Researcher: The target is the bacterial small ribosomal subunit protein bS20: MPNLKSSKKRARQAIKRTAYNRYWRKTMKTYIKKARKAILAGNLEEARKLVYDAQRMIDKVASKGVIHKREAARRKSRIMGMLAKAEKSMAQTQE

The starting binder is a nanobody: QVQLQESGGGLVQAGGSLRLSCAASGNEKYLIIMGWYRQAPGKEREFVAAIFLGGDTFYADSVKGRFTISRDNAKNTVYLQMNSLKPEDTAVYYCASYAADYWGQGTQVTVSS

Computed backbone of the complex, before any changes:
Amino acid sequence: MPNLKSSKKRARQAIKRTAYNRYWRKTMKTYIKKARKAILAGNLEEARKLVYDAQRMIDKVASKGVIHKREAARRKSRIMGMLAKAEKSMAQTQE
Amino acid sequence: QVQLQESGGGLVQAGGSLRLSCAASGNEKYLIIMGWYRQAPGKEREFVAAIFLGGDTFYADSVKGRFTISRDNAKNTVYLQMNSLKPEDTAVYYCASYAADYWGQGTQVTVSS
Repeated sequence: MPNLKSSKKRARQAIKRTAYNRYWRKTMKTYIKKARKAILAGNLEEARKLVYDAQRMIDKVASKGVIHKREAARRKSRIMGMLAKAEKSMAQTQE
Repeated sequence: QVQLQESGGGLVQAGGSLRLSCAASGNEKYLIIMGWYRQAPGKEREFVAAIFLGGDTFYADSVKGRFTISRDNAKNTVYLQMNSLKPEDTAVYYCASYAADYWGQGTQVTVSS
């Protein structure tokens, strides 16, 4: 069975890659959740900071090959759009 | 000070519909951004939907296209129309004032298969 060692190596590498992708996706989602919470609380100074952090994390996760650039763009667009809605709503109450 | 009273929960078959209501009162700055969380047994509280004073909405991916949030500012009431319900939607649903970090007592929604 000349390929048994290489078969075992490929299986171990697949397990490591799956765990790697799961870790980074979870990390990215945690950043997105924190930004969303601040946006919804109306804490716009904190929300802007956390949205910036989430955008950087989304791009970092994409650069690792864990998500496609289209998914990264979509996630950034959604969180930025949510921030824009919150800023618009808070500006209306100040008038 | 914010007061929130949810209603409209119940038992429904999969594929069915329910409409939740939330009567709100209090300082209007806490009513600018309103919405719904839900919590299933043994799980963390999950964001469902938000509605902004101007009418803009935002939904969790898991409910987008099936749930519709709306508000009647004259009545200070927020609604959640839930269509195409799935067993996974079973939870206690809480009306929330996000700015006050406050939610009501909750209303149970149970979706049977």

How does it sit?

Modeller: All structures and binding outcomes here are computed, not measured. Numbering is sequential along each chain.

The binder covers a mostly helical patch. In CDR2, F52 lies against target K85, A86 and S89, F58 meets target R78 and M82, and D56 pairs with target K88. CDR1's I33, framework F47 and CDR3's Y98 gather around target L40.

Researcher: In CDR2, L53's backbone hydrogen-bonds to target S89, G54 grazes Q92, and F58 rests on R78 and M82. Is L53→I + G54→Y + F58→Y a predicted gain in affinity?

Modeller: No, predicted affinity falls. No reliable pose emerges, so contacts cannot say which change is responsible.

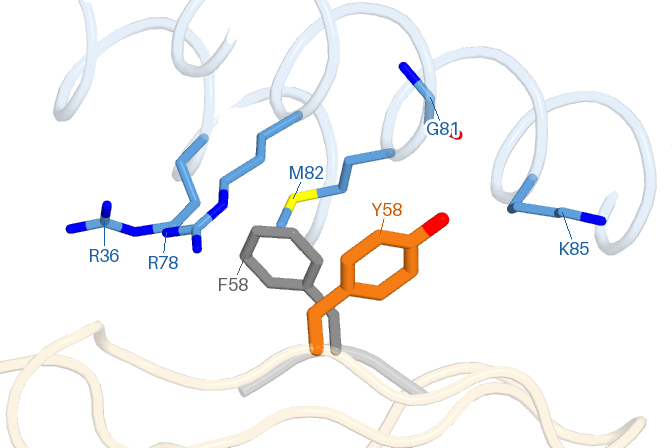
F58→Y near target R78 and M82, with the old side chain gray, the new one orange and target residues blue. Here and below, any dashes link polar atoms that lie close in one sampled model; the discussion ignores those that don't recur across predictions.

Researcher: Binder I33 and Y98 touch target L40, while F58 touches R78 and M82. Is I33→A + F58→I + Y98→L expected to bind better?

Modeller: No, far worse in the prediction, with no settled pose. Shrinking three contacting side chains together may remove too much hydrophobic surface.

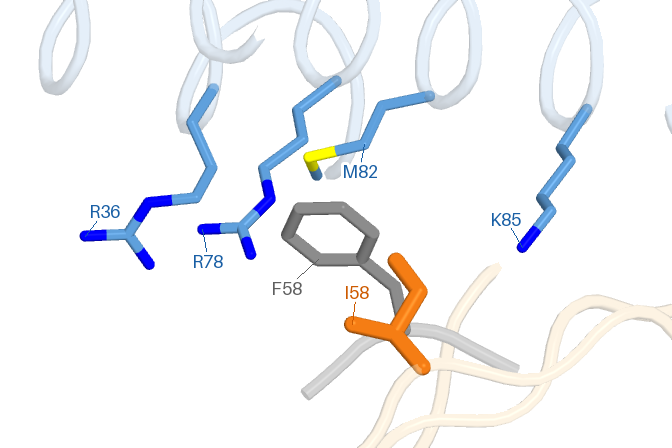
F58→I beside target R78 and M82.

Researcher: Say what Y98→G alone does, removing the CDR3 ring that touches target L40.

Modeller: It tightens the predicted interaction and becomes the current lead. G98 only brushes target L40 and A41, while binder F47 gains contact with target M82. Losing the ring may let the binder settle more comfortably.

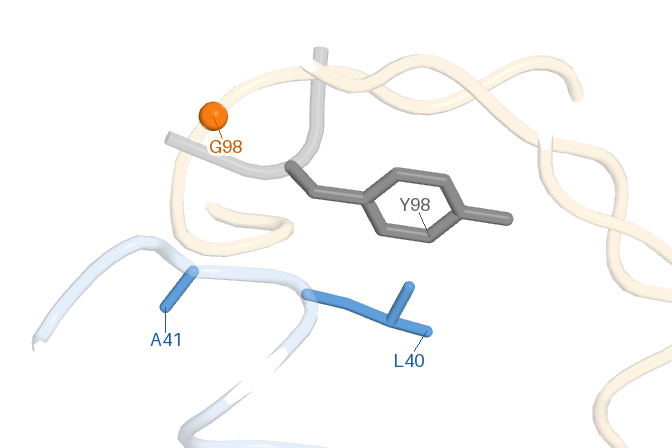
Y98→G beside target L40 and A41.

Researcher: Binder D56 lies against target K85 and forms a salt bridge with K88. Can you tell me whether D56→Y damages the interface?

Modeller: Yes, predicted binding suffers badly, and the pose is uncertain. A bulky neutral ring probably cannot replace a small acid beside two lysines.

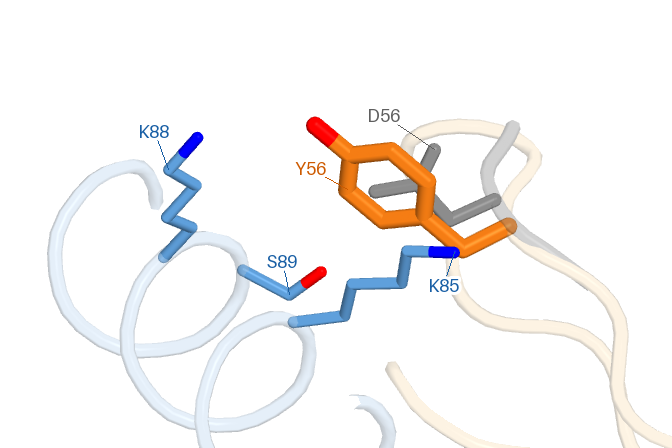
D56→Y near target K85, K88 and S89.

Researcher: Binder F58 spans target R78 and M82. Does F58→V weaken predicted binding?

Modeller: Yes, it does. Valine keeps only M82. Binder F47 loses target M82, and the backbones of binder L53 and Y59 lose their hydrogen bonds to target S89 and R78. The ring probably helps seat its neighbours.

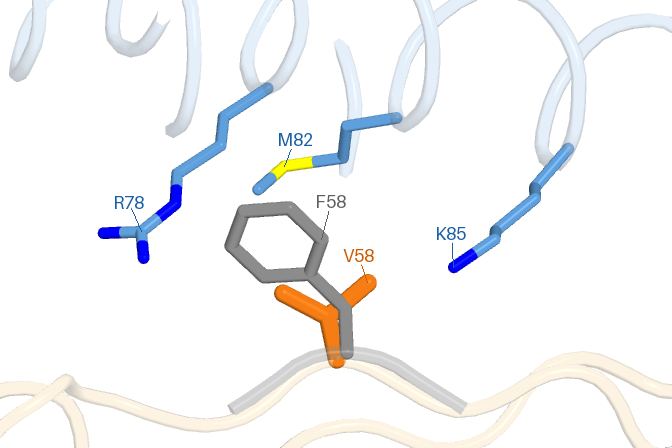
F58→V near target R78, M82 and K85.

Researcher: Binder I33 touches target L40 and A86, D56 meets the two lysines, and CDR3's A99 touches target A41. What consequence does I33→L + D56→E + A99→Q have?

Modeller: Predicted binding becomes much weaker. Without a dependable pose, the loss cannot be traced to any one change.

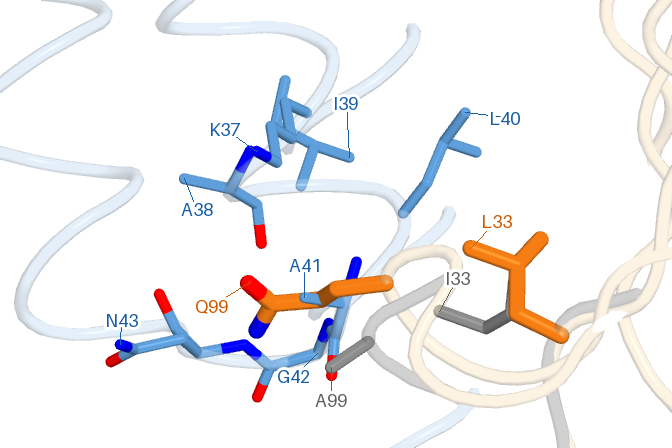
I33→L and A99→Q near target L40 and A41, with the variant laid onto the earlier design's pose.

Researcher: CDR1's E28 has no consistent contact, L53's backbone bonds to target S89, and F58 covers R78 and M82. Does E28→T + L53→F + F58→Y gain predicted affinity?

Modeller: No, computed affinity drops sharply. The binder's placement is unresolved, leaving the cause open.

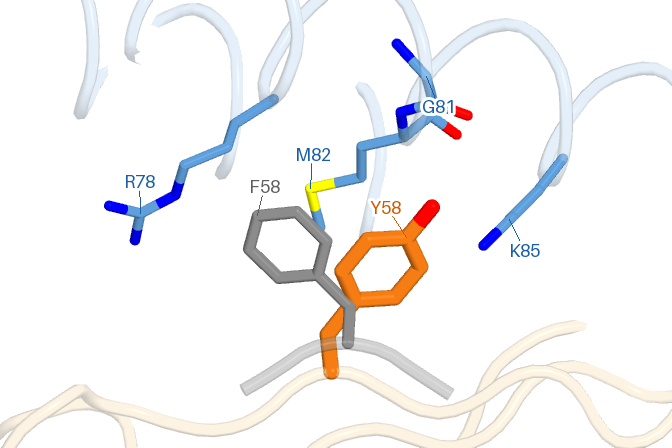
F58→Y near target R78, G81, M82 and K85.

Researcher: Binder I33, F52 and F58 together cover target L40, R78, M82, K85, A86 and S89. Does I33→E + F52→Y + F58→I bind better?

Modeller: No, it is predicted to bind worse, and in a different pose. E33 and Y52 hydrogen-bond to target Y23, Y52 also meets target K26, T27 and T30, and I58 lies against target R22, Y23 and K26. A charge facing L40 might disfavor the original site, but that change isn't isolated.

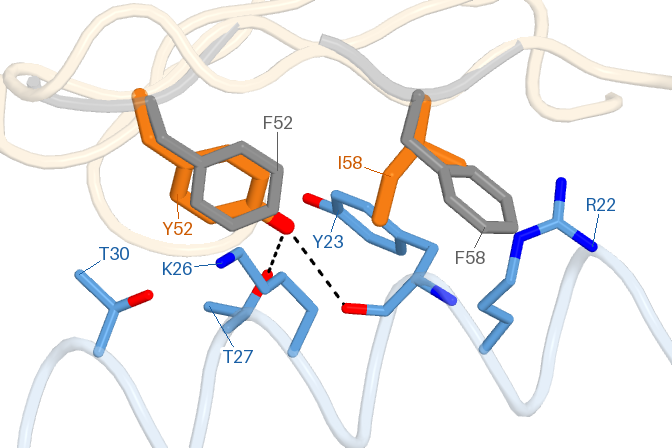
F52→Y and F58→I near target R22, Y23, K26, T27 and T30, with the old binder laid onto the new pose.

Researcher: Binder T57 hydrogen-bonds through its backbone to target K85. Say what T57→I does.

Modeller: It greatly loosens the predicted interaction, leaving no trustworthy pose. Isoleucine has the same backbone, so that contact doesn't explain it. Perhaps threonine's hydroxyl supports CDR2's shape.

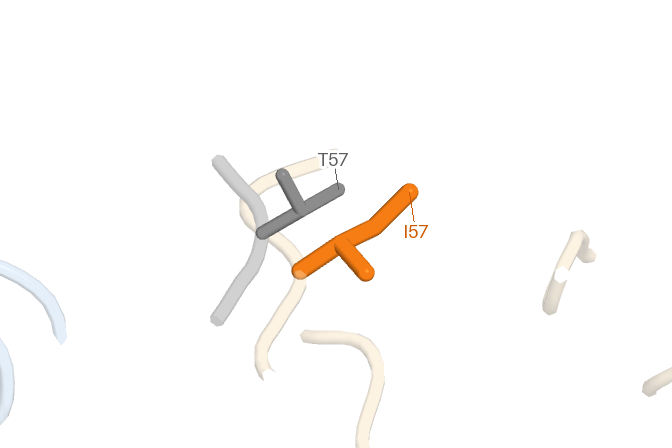
T57→I, with no target residue close enough to draw.

Researcher: Binder A99 rests against target A41. Would A99→G damage the interface?

Modeller: No, predicted binding benefits, and the current lead now carries G98 and G99. The backbone of G99 hydrogen-bonds to that of target L40. Glycine's flexibility and missing methyl probably permit this approach.

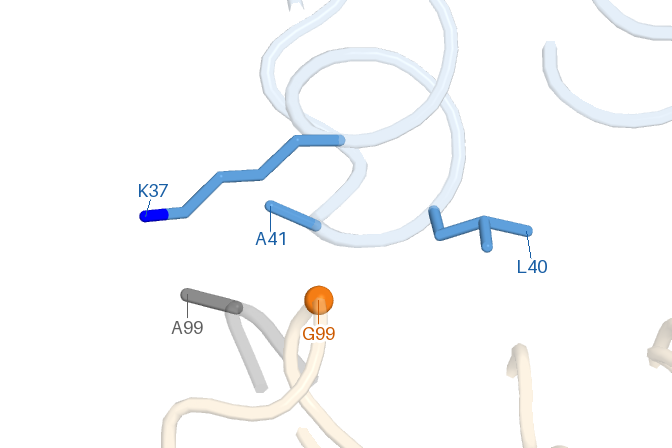
A99→G beside target K37, L40 and A41.

Researcher: Binder F58 still covers target R78 and M82, and G98 skims target L40 and A41. Does F58→Y + G98→N weaken predicted binding?

Modeller: Yes, greatly. Y58 touches target M82 and K85 and hydrogen-bonds to the backbone of G81 and M82, while N98 makes only glancing contacts. Binder D56 switches its salt bridge from target K88 to K85, L53 loses its bond to target S89, and F47 loses target M82. The new bonds may come at the cost of CDR2's seating.

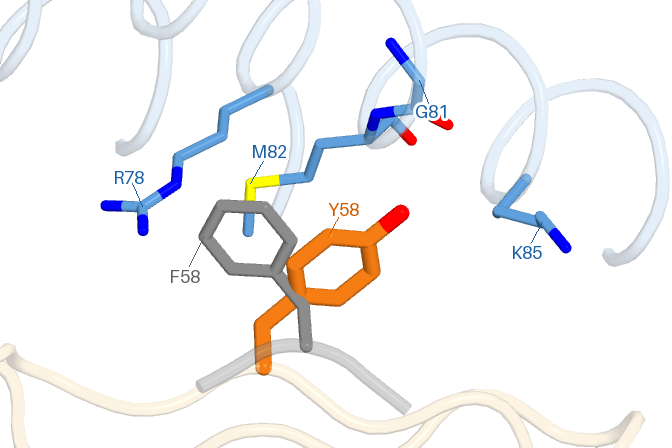
F58→Y beside target G81, M82 and K85.

Researcher: Take the same pair and also change binder G54, which grazes target Q92. What follows from G54→L + F58→Y + G98→N?

Modeller: Predicted binding becomes stronger, and all three enter the current lead. L54 lies against target K88, S89 and Q92, its backbone bonding to S89. Y58 touches only target M82, and N98 stays peripheral. Binder F52 gains target M82, L53 gains Q92, and D56 pairs with K85, although framework E44 loses its salt bridge to target K33 and F47 loses R36 and M82.

Only G54→L separates this variant from the previous one, so it earns the credit in this setting, probably by anchoring CDR2 along the helix.

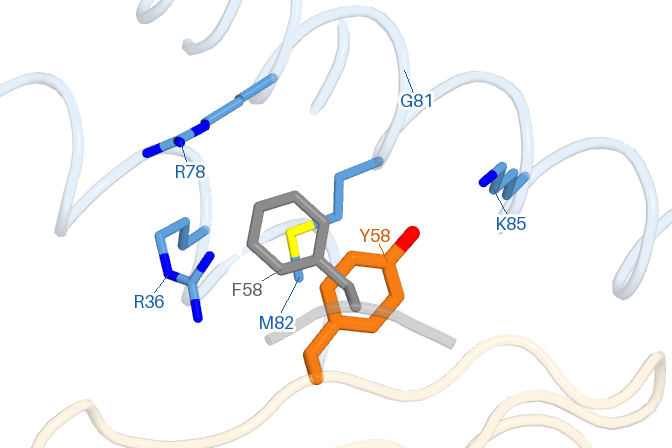
F58→Y near target R36, R78 and M82.

Researcher: In CDR1, Y30 has no lasting contact, while I32 touches target S89, M90 and T93. Is Y30→S + I32→V a gain in affinity?

Modeller: Yes, predicted affinity improves, and both join the current lead. V32 keeps the same partners and S30 has none. Binder E28 gains target T93, while binder K64 nears the similarly charged target R78. Smaller side chains may let CDR1 settle, but neither change is isolated.

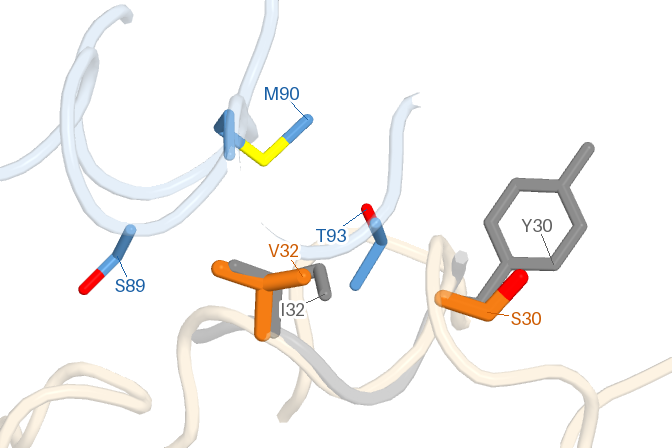
I32→V and Y30→S, shown with target S89, M90 and T93.

Researcher: Binder F52 now sits on target M82, K85 and A86. Does F52→D make it bind better?

Modeller: No, predicted binding is far worse, with no clear pose. Despite the nearby lysine, this spot seems to need a broad nonpolar surface.

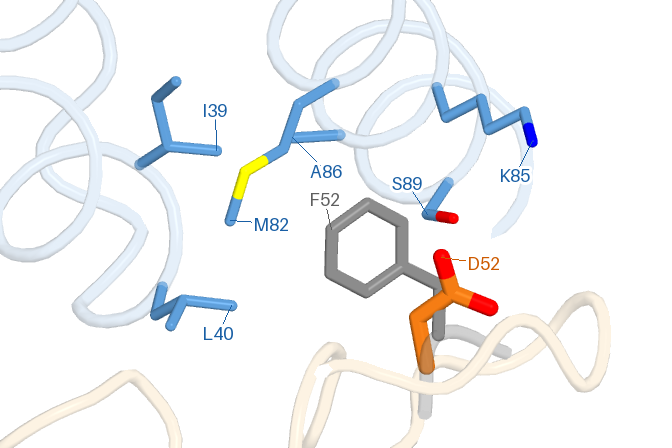
F52→D near target M82, K85 and A86.

Researcher: Binder E28 touches target T93, and K29 touches T93 and Q94. Say what E28→L + K29→Q does.

Modeller: Nothing notable; the predicted interaction holds, and the current lead stays. Both residues touch target T93, Q29 bonds to its backbone, and binder N98 gains target A41. This edge of the interface appears tolerant.

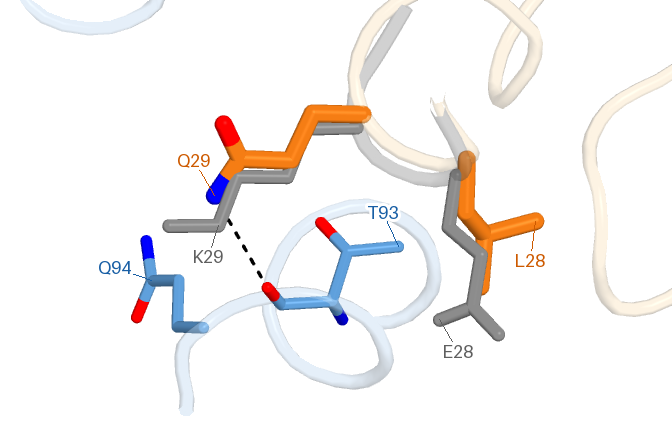
K29→Q and E28→L beside target T93 and Q94.

Researcher: Binder L53 and L54 bond to target S89 and touch Q92, L54 also meets K88, and Y58 rests on M82. Does L53→F + L54→D + Y58→W damage the interface?

Modeller: Yes, predicted binding suffers severely, and no convincing pose remains. Losing L54's packing could contribute, as could crowding from the larger rings.

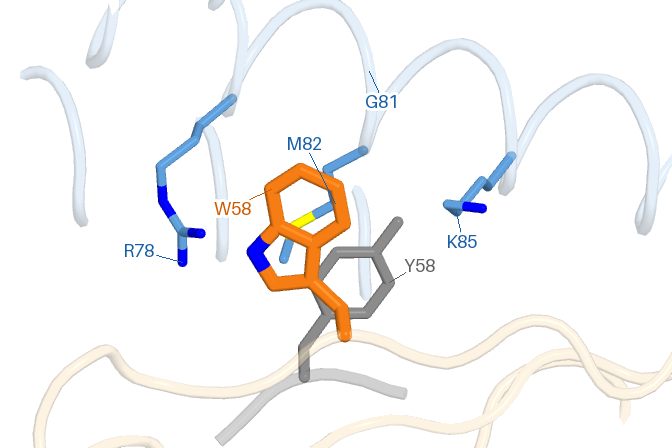
Y58→W near target R78, G81, M82 and K85.

Researcher: Binder D56 now touches and pairs with target K85. Does D56→E weaken predicted binding?

Modeller: Yes. E56 still touches K85 but loses the salt bridge, and binder K64 moves away from target R78. The charge is unchanged, so the extra methylene probably misplaces the carboxylate.

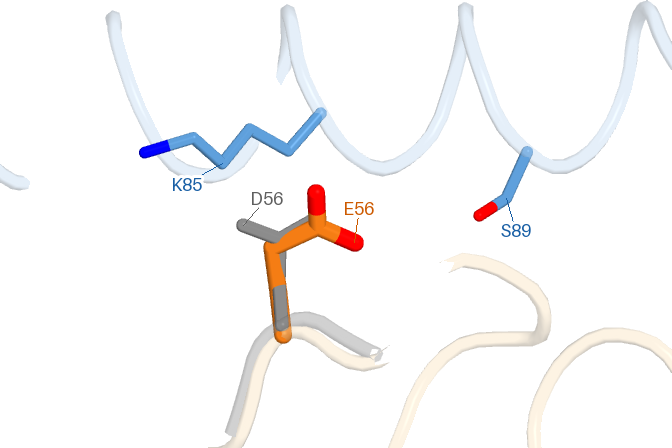
D56→E beside target K85 and S89.

Researcher: Binder N98 lightly brushes target L40, A41, G42 and M90. What consequence does N98→V have?

Modeller: Predicted binding becomes weaker. V98 presses against target L40, but binder L53 loses its backbone bond to target S89. Firmer contact here may tilt CDR2 away.

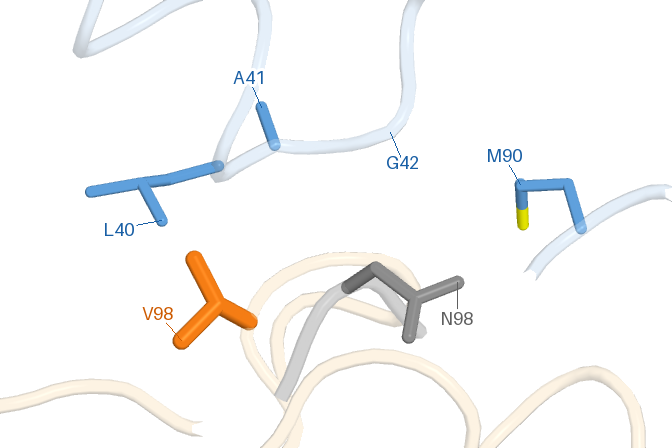
N98→V near target L40, A41, G42 and M90.

Researcher: Which design is best overall?

Modeller: The one carrying Y30→S + I32→V + G54→L + F58→Y + Y98→N + A99→G. It is predicted to bind far better than the start, with a confidently modelled interface: QVQLQESGGGLVQAGGSLRLSCAASGNEKSLVIMGWYRQAPGKEREFVAAIFLLGDTYYADSVKGRFTISRDNAKNTVYLQMNSLKPEDTAVYYCASNGADYWGQGTQVTVSS

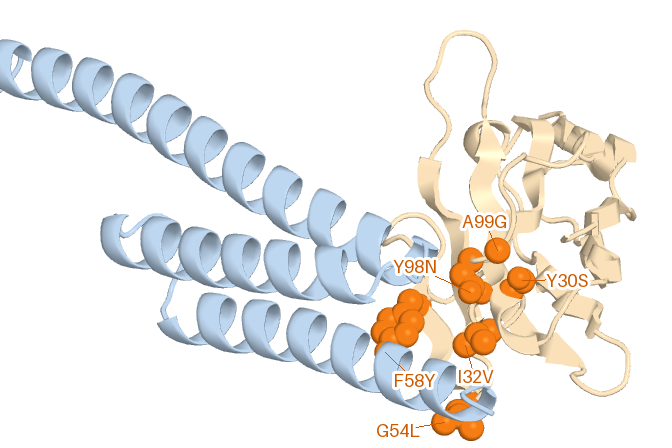
The final complex, target pale blue and binder pale orange, with side chains that differ from the start as orange spheres.

Researcher: What does this target want from a binder?

Modeller: The predictions favor a CDR2 fitted along the target helix from M82 to Q92. That means phenylalanine at binder position 52, leucine at 54, backbone bonds from 53 and 54 to target S89, a short acid at 56 by the lysines, threonine at 57, and phenylalanine or, alongside L54, tyrosine at 58 over target M82.

Nonpolar binder I33 and F47 cover target L40, and V32 meets target S89, M90 and T93. CDR3 fares best with light contact at 98 and glycine at 99.

The predictions argue against an acid at 52, a longer or aromatic residue at 56, isoleucine at 57, a small aliphatic one at 58, and side chains at 98 that press on target L40.